The target was a heavy-metal-associated domain-containing protein from Eubacteriales, possibly just one domain of the full protein.

Target sequence: MRVFMSKQYLLEGLCCEKCAAKIEKGINQLGGVQKAAVDPETTILSIDFKPDATADSLFEEIKKIVETNDPDVVIKNGVA

The binder was a nanobody, numbered here sequentially along its chain.

Starting sequence: QVQLVESGGGLVQAGGSLRLSCGASGTTSIFDGMGWYRQASGKQRELVASIWGSGRINYADSVKGRFTISRDNAKNTVYLQMNSLKPEDTAVYYCKAVDSDDDSDYHYWGQGTQVTVSS

Predicted starting complex, target first:
């Protein structure tokens, strides 16, 4: 059984359901991502990574996807 | 063509209240999201409150329990009721609106309205 690494980011300022859906879709299409979801209630983006990938290695691509879909969102580390 | 205009700012004593309004012109569409941000002199702009197209609301921790965001879709207007104001709330307050479709996201900003809270 593979162990998936997980990371959470707070998408501070996200206020658009369509924008959130585009962010999810873009991140789910990245190589190395097993699953990504945005929770509208908390504005937390949760990402499960495939075993060969790390959050650090994909962060710039994740950041670009978020900023492309909402340039005013501030990405912060989520709560543990 | 879309324009957001803030109003309701001014000078108020600590403990006082203000109500900000942000009206939109140049569109009949209901925005997918709206919000209020603020920027104090020498600091980065920060989120104050946001309201989603679904009606979901988020607040910055520093304003929870004191500020209330609301919107009136018939008037295409968003409001920020600010109670129990503190000198730390002094900033320029900006309205933001988001209109998103399948191919494009449109983000609009107002010009800002000054809020000054004195002791």

The site covered the target's cysteine-containing stretch from E12 to K22, a loop at P40 to T43, and an acidic patch at N69 to D72. All structures and binding effects here were computed, not measured. Each round was compared with the template, meaning the best design up to that point.

## Round 1

S54H changed nothing on the target but sat in the binder's CDR2, and it came with a CDR3 substitution, making S54->H + K96->N. S54 had hydrogen-bonded to target E17, and K96 had formed salt bridges with target D70 and D72. Predicted engagement fell sharply relative to the template. No reliable pose emerged. Losing the charge facing the acidic patch was a plausible cause, as was crowding at E17.

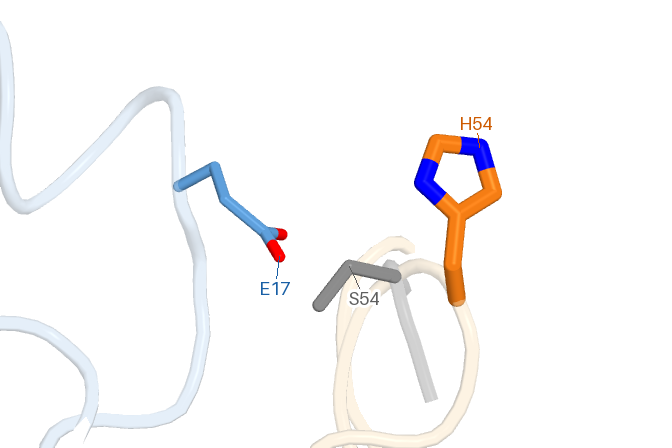
S54->H near target E17, laid onto the earlier design's pose, with the old side chain gray, the new one orange and target residues blue. Throughout, dashed lines are the polar contacts of just the one model drawn; the text goes by what most predictions agree on, which may be fewer bonds.

## Round 2

N58->D + D101->T + S104->R came next. N58 had grazed the target's P40 loop, D101's backbone had hydrogen-bonded to target K22, and S104 had brushed that lysine. The computed verdict was detrimental, and the pose was uncertain. D58 may have put negative charge too close to target E41.

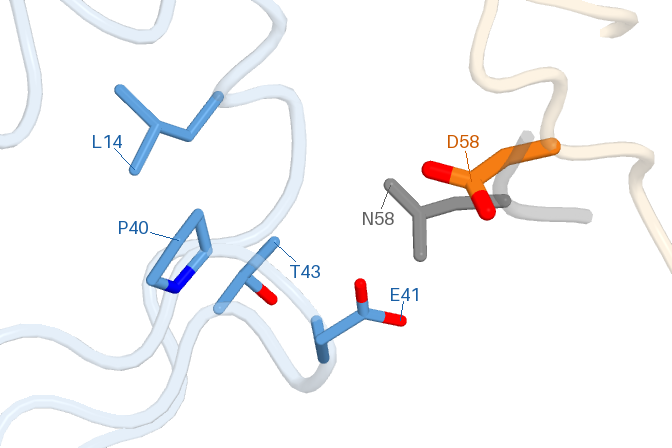
N58->D beside target L14, P40, E41 and T43.

## Round 3

R56->W replaced a CDR2 arginine that had rested on target P40 and paired with E41. Engagement was predicted to be enhanced, and this became the template. W56 packed against both residues, while binder S54 traded its backbone hydrogen bond to target E17 for packing. A broad ring over the proline apparently offered more than the salt bridge had.

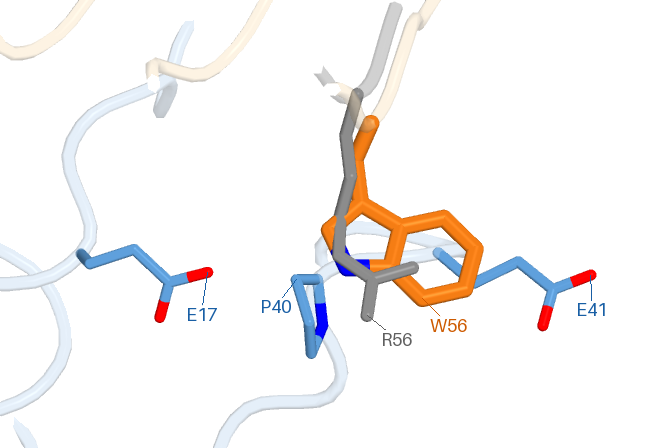
R56->W with target E17, P40 and E41.

## Round 4

S100->A + D102->E altered CDR3. S100 had packed on target K18, bonded to it through the backbone and hydrogen-bonded to K22, which D102 only skimmed. Modelled engagement was comparable, so the template stayed. A100 kept both K18 contacts but lost the K22 bond, suggesting the hydroxyl was dispensable. E102 remained peripheral.

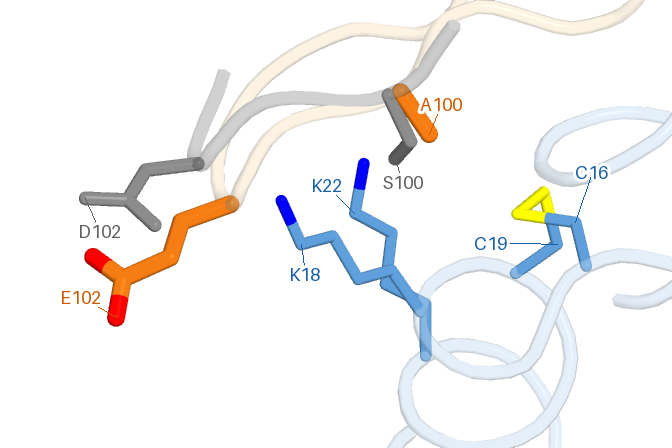
S100->A + D102->E near target C16, K18, C19 and K22.

## Round 5

W52->Y changed the CDR2 residue that had lain across target L14 to E17, A20, P40 and T43, with a hydrogen bond to the L14 backbone. The computed verdict was strongly detrimental. The variant could not be placed with confidence, probably because tyrosine's single ring could not reproduce the indole's fit.

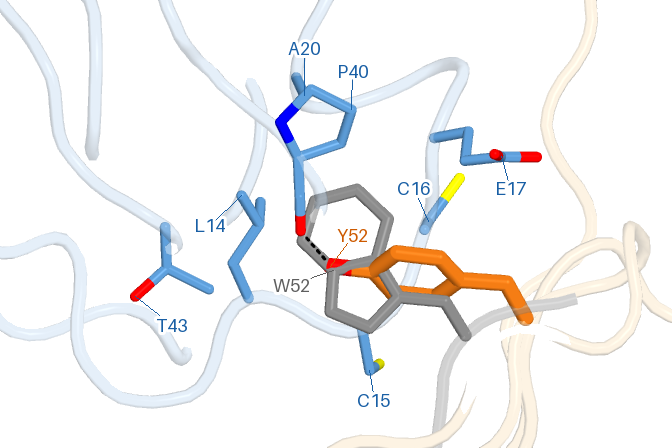
W52->Y among target L14 to E17, A20, P40 and T43.

## Round 6

In S50->A + G53->V + S100->Q, the two CDR2 residues had lain at the edge of target C15, and S100 had held K18 and K22. Engagement was expected to be severely impaired. No dependable pose appeared. Added bulk at 53 or 100 might have interfered, but the effects could not be separated.

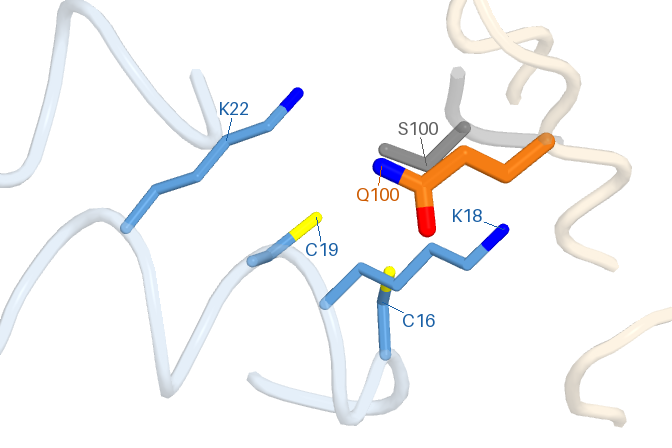
S100->Q near target C16, K18, C19 and K22.

## Round 7

I51->W + W56->S + S100->R replaced a marginal contact with target C15, the ring on P40 and E41, and the serine at K18 and K22. Predicted engagement dropped far below the template's, with no settled pose. Stripping away the ring and bringing arginine near two lysines were both plausible liabilities.

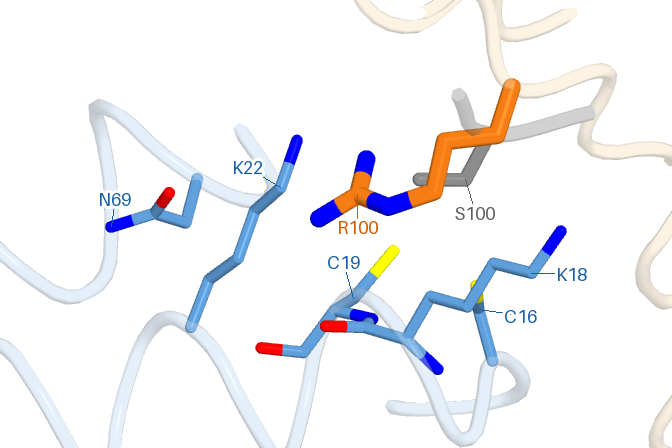
S100->R near target C16, K18, C19, K22 and N69.

## Round 8

G33->F + I51->Y + D105->Q changed two residues that had grazed target C15 and an aspartate that had paired with K22. The computed verdict was heavily unfavorable, and the binding mode was unresolved. The new rings may have crowded the binder's own loops.

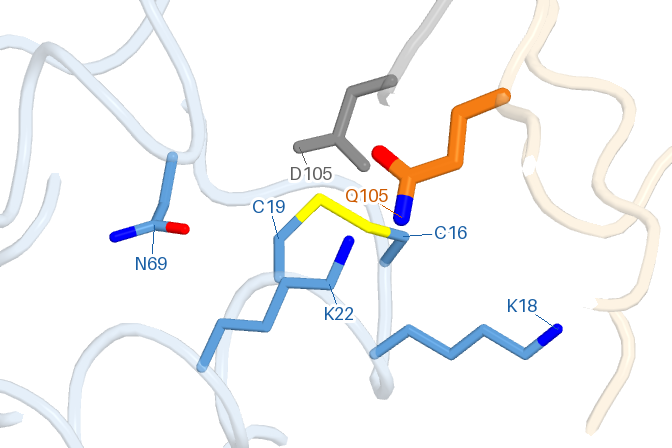
D105->Q near target C16, K18, C19, K22 and N69.

## Round 9

S50->A + S100->A + D105->N touched a slight contact with target L14 and C15, the serine at K18 and K22, and the salt bridge to K22. Engagement was predicted to strengthen, and all three were carried forward. N105 packed on target C19 and hydrogen-bonded to K22 and to N69, including its backbone. A100 still packed on K18, though binder H107 lost its hydrogen bond to target D72. An amide that both donates and accepts hydrogen bonds seemed well suited here, but it was never tested alone.

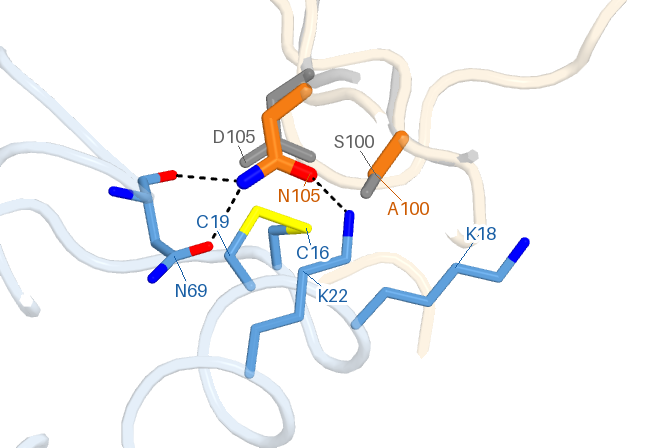
S100->A + D105->N with target C16, K18, C19, K22 and N69.

## Round 10

W52->H + S104->E replaced the tryptophan spanning the target's cysteine stretch and a serine on the fringe of K22. Modelled engagement was greatly reduced. H52 kept the L14 backbone bond but packed only on C15, and binder S54 and N58 lost contacts too. Together with the tyrosine result, this suggested that position 52 needed the indole's full surface.

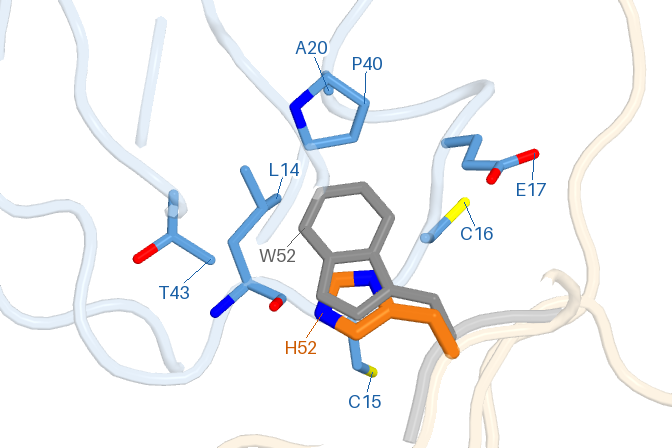
W52->H among target L14 to E17, A20, P40 and T43.

## Round 11

In D32->T + I51->V + G53->Y, D32 of CDR1 had packed on target C16, while the other two had scarcely reached C15. The computed verdict was very poor. None of the new residues made firm contact. Binder A100 and N105 lost their packing on target K18 and C19, which new polar contacts to E17 and K18 apparently could not offset.

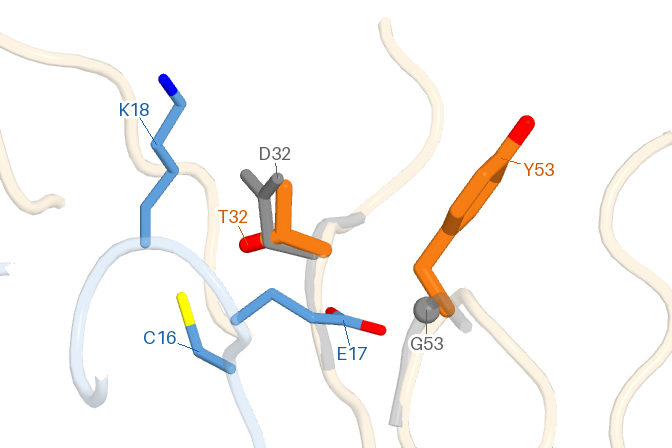
D32->T + G53->Y near target C16, E17 and K18.

## Round 12

D32->E + G33->F + H107->F altered residues that had packed on target C16, grazed C15, and rested on D70 and P71, respectively. Engagement was expected to be badly impaired. No trustworthy pose was found. Suspicion fell on F33, shared with round 8, without proof.

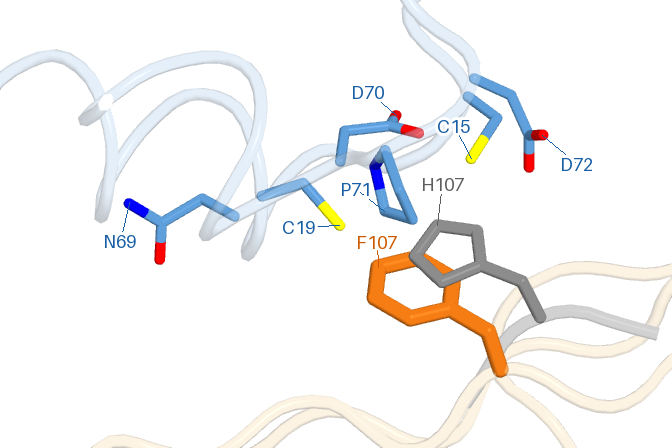
H107->F near target C15, C19 and N69 to D72.

## Round 13

D102->T + D103->N neutralized two CDR3 residues that had only brushed target K22. Predicted engagement was comparable, and the template was kept. N103 had no steady contact, binder D32 gained a salt bridge to target K18, and N105 lost its packing on C19. The two charges seemed to contribute little.

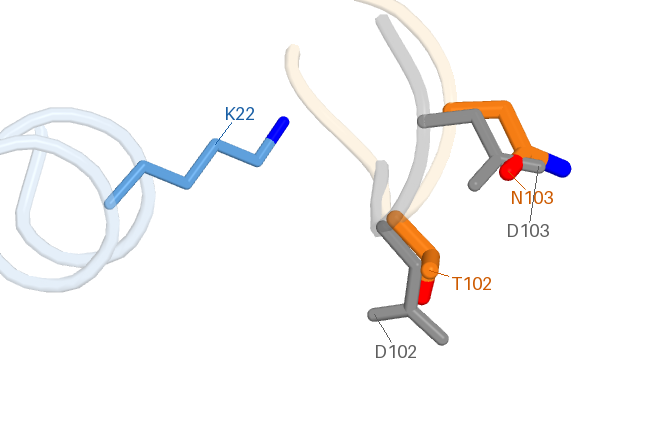
D102->T + D103->N near target K22.

## Round 14

A50->L + V98->A enlarged a residue at the edge of target C15 and shrank one that had packed on C16. The computed verdict was markedly detrimental. L50 reached target G13 and A98 shifted to C15, while framework L47 lost E12 and G13, and W52 lost A20. Despite some new contacts, redistributing the bulk probably unseated the binder.

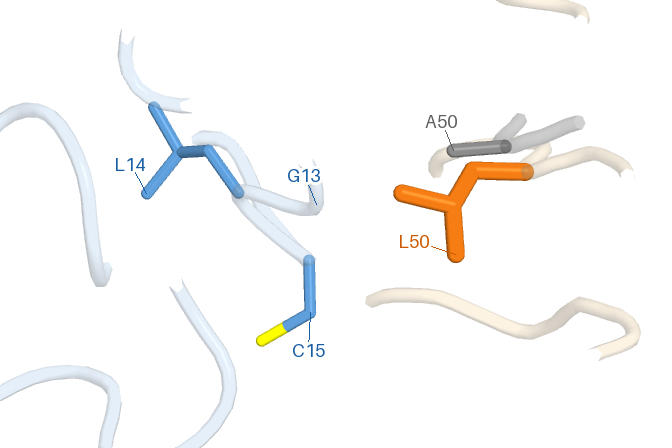
A50->L beside target G13, L14 and C15.

## Round 15

M34->V + D102->E + S104->R changed marginal contacts, the first with target C15 and the others with K22. Engagement was predicted to improve, making this the template. All three stayed marginal. Binder D32 gained a salt bridge to target K18, but that had also happened in round 13 without benefit, so the contacts did not explain the gain.

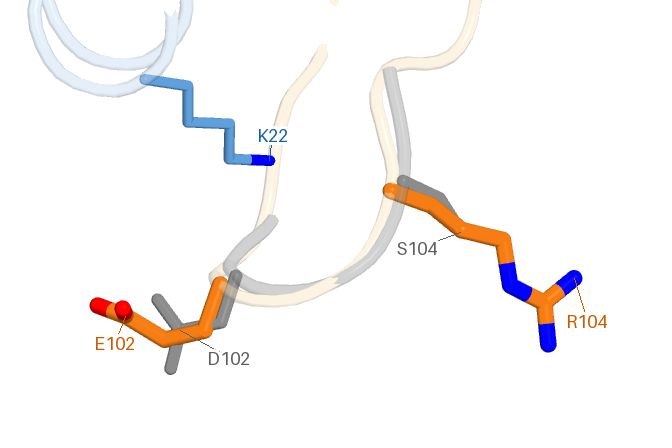
D102->E + S104->R near target K22.

## Round 16

In A100->I + D103->S, A100 had packed on and backbone-bonded to target K18, and D103 had skimmed K22. Modelled engagement was reduced. I100 added packing on C16 and C19, but binder D101 lost its K22 bond, and N105 lost C19 and a hydrogen bond to N69. The larger side chain probably displaced its neighbors.

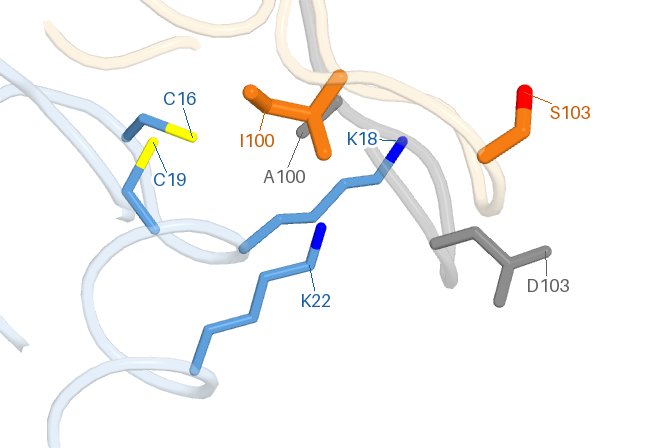
A100->I + D103->S near target C16, K18, C19 and K22.

## Round 17

G53->R + D103->Y replaced residues that had lightly touched target C15 and E17, and K22, respectively. The computed verdict was beneficial, and both were kept. Neither made a firm contact, and binder W52 lost its hydrogen bond to the target L14 backbone, leaving the gain unexplained. Position 53 evidently could accept at least one large side chain.

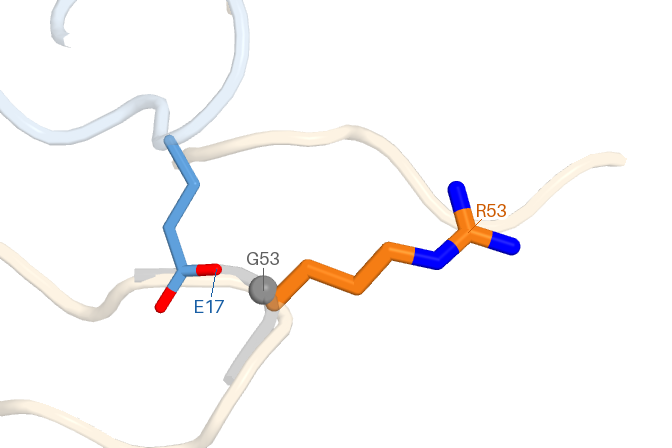
G53->R near target E17.

## What the predictions favored

The best design was that of round 17, which had a confidently modelled interface and was predicted to engage far better than the start. It carried M34->V + S50->A + G53->R + R56->W + S100->A + D102->E + D103->Y + S104->R + D105->N.

Final sequence: QVQLVESGGGLVQAGGSLRLSCGASGTTSIFDGVGWYRQASGKQRELVAAIWRSGWINYADSVKGRFTISRDNAKNTVYLQMNSLKPEDTAVYYCKAVDADEYRNYHYWGQGTQVTVSS

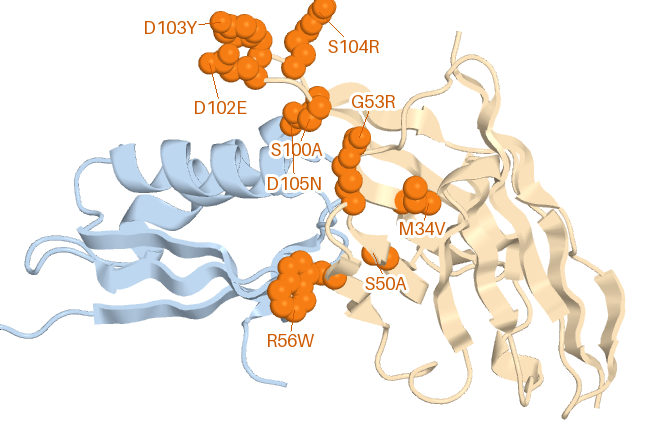
The final complex, with the target pale blue, the binder pale orange and side chains that differ from the start as orange spheres.

The clearest predicted preferences were for two tryptophans on the binder, W52 across the target's cysteine stretch and W56 over P40 and E41. Substitutions made in groups also pointed to small residues at 50 and 100, V98 against target C16, and N105 linking C19, K22 and N69.

The favored designs kept complementary charges, with binder K96 and R45 facing the target's acidic patch and D32 near K18. They also retained S54 at target E17, D101's backbone at K22, L47 on E12 and G13, and H107 and W109 along D70 to D72. Binder positions 102 to 104 tolerated varied chemistry.

The predictions argued against smaller rings at 52 and, less directly, against bulk at 50 or 100, aromatics at 33 or 51, and removing the charge at 96.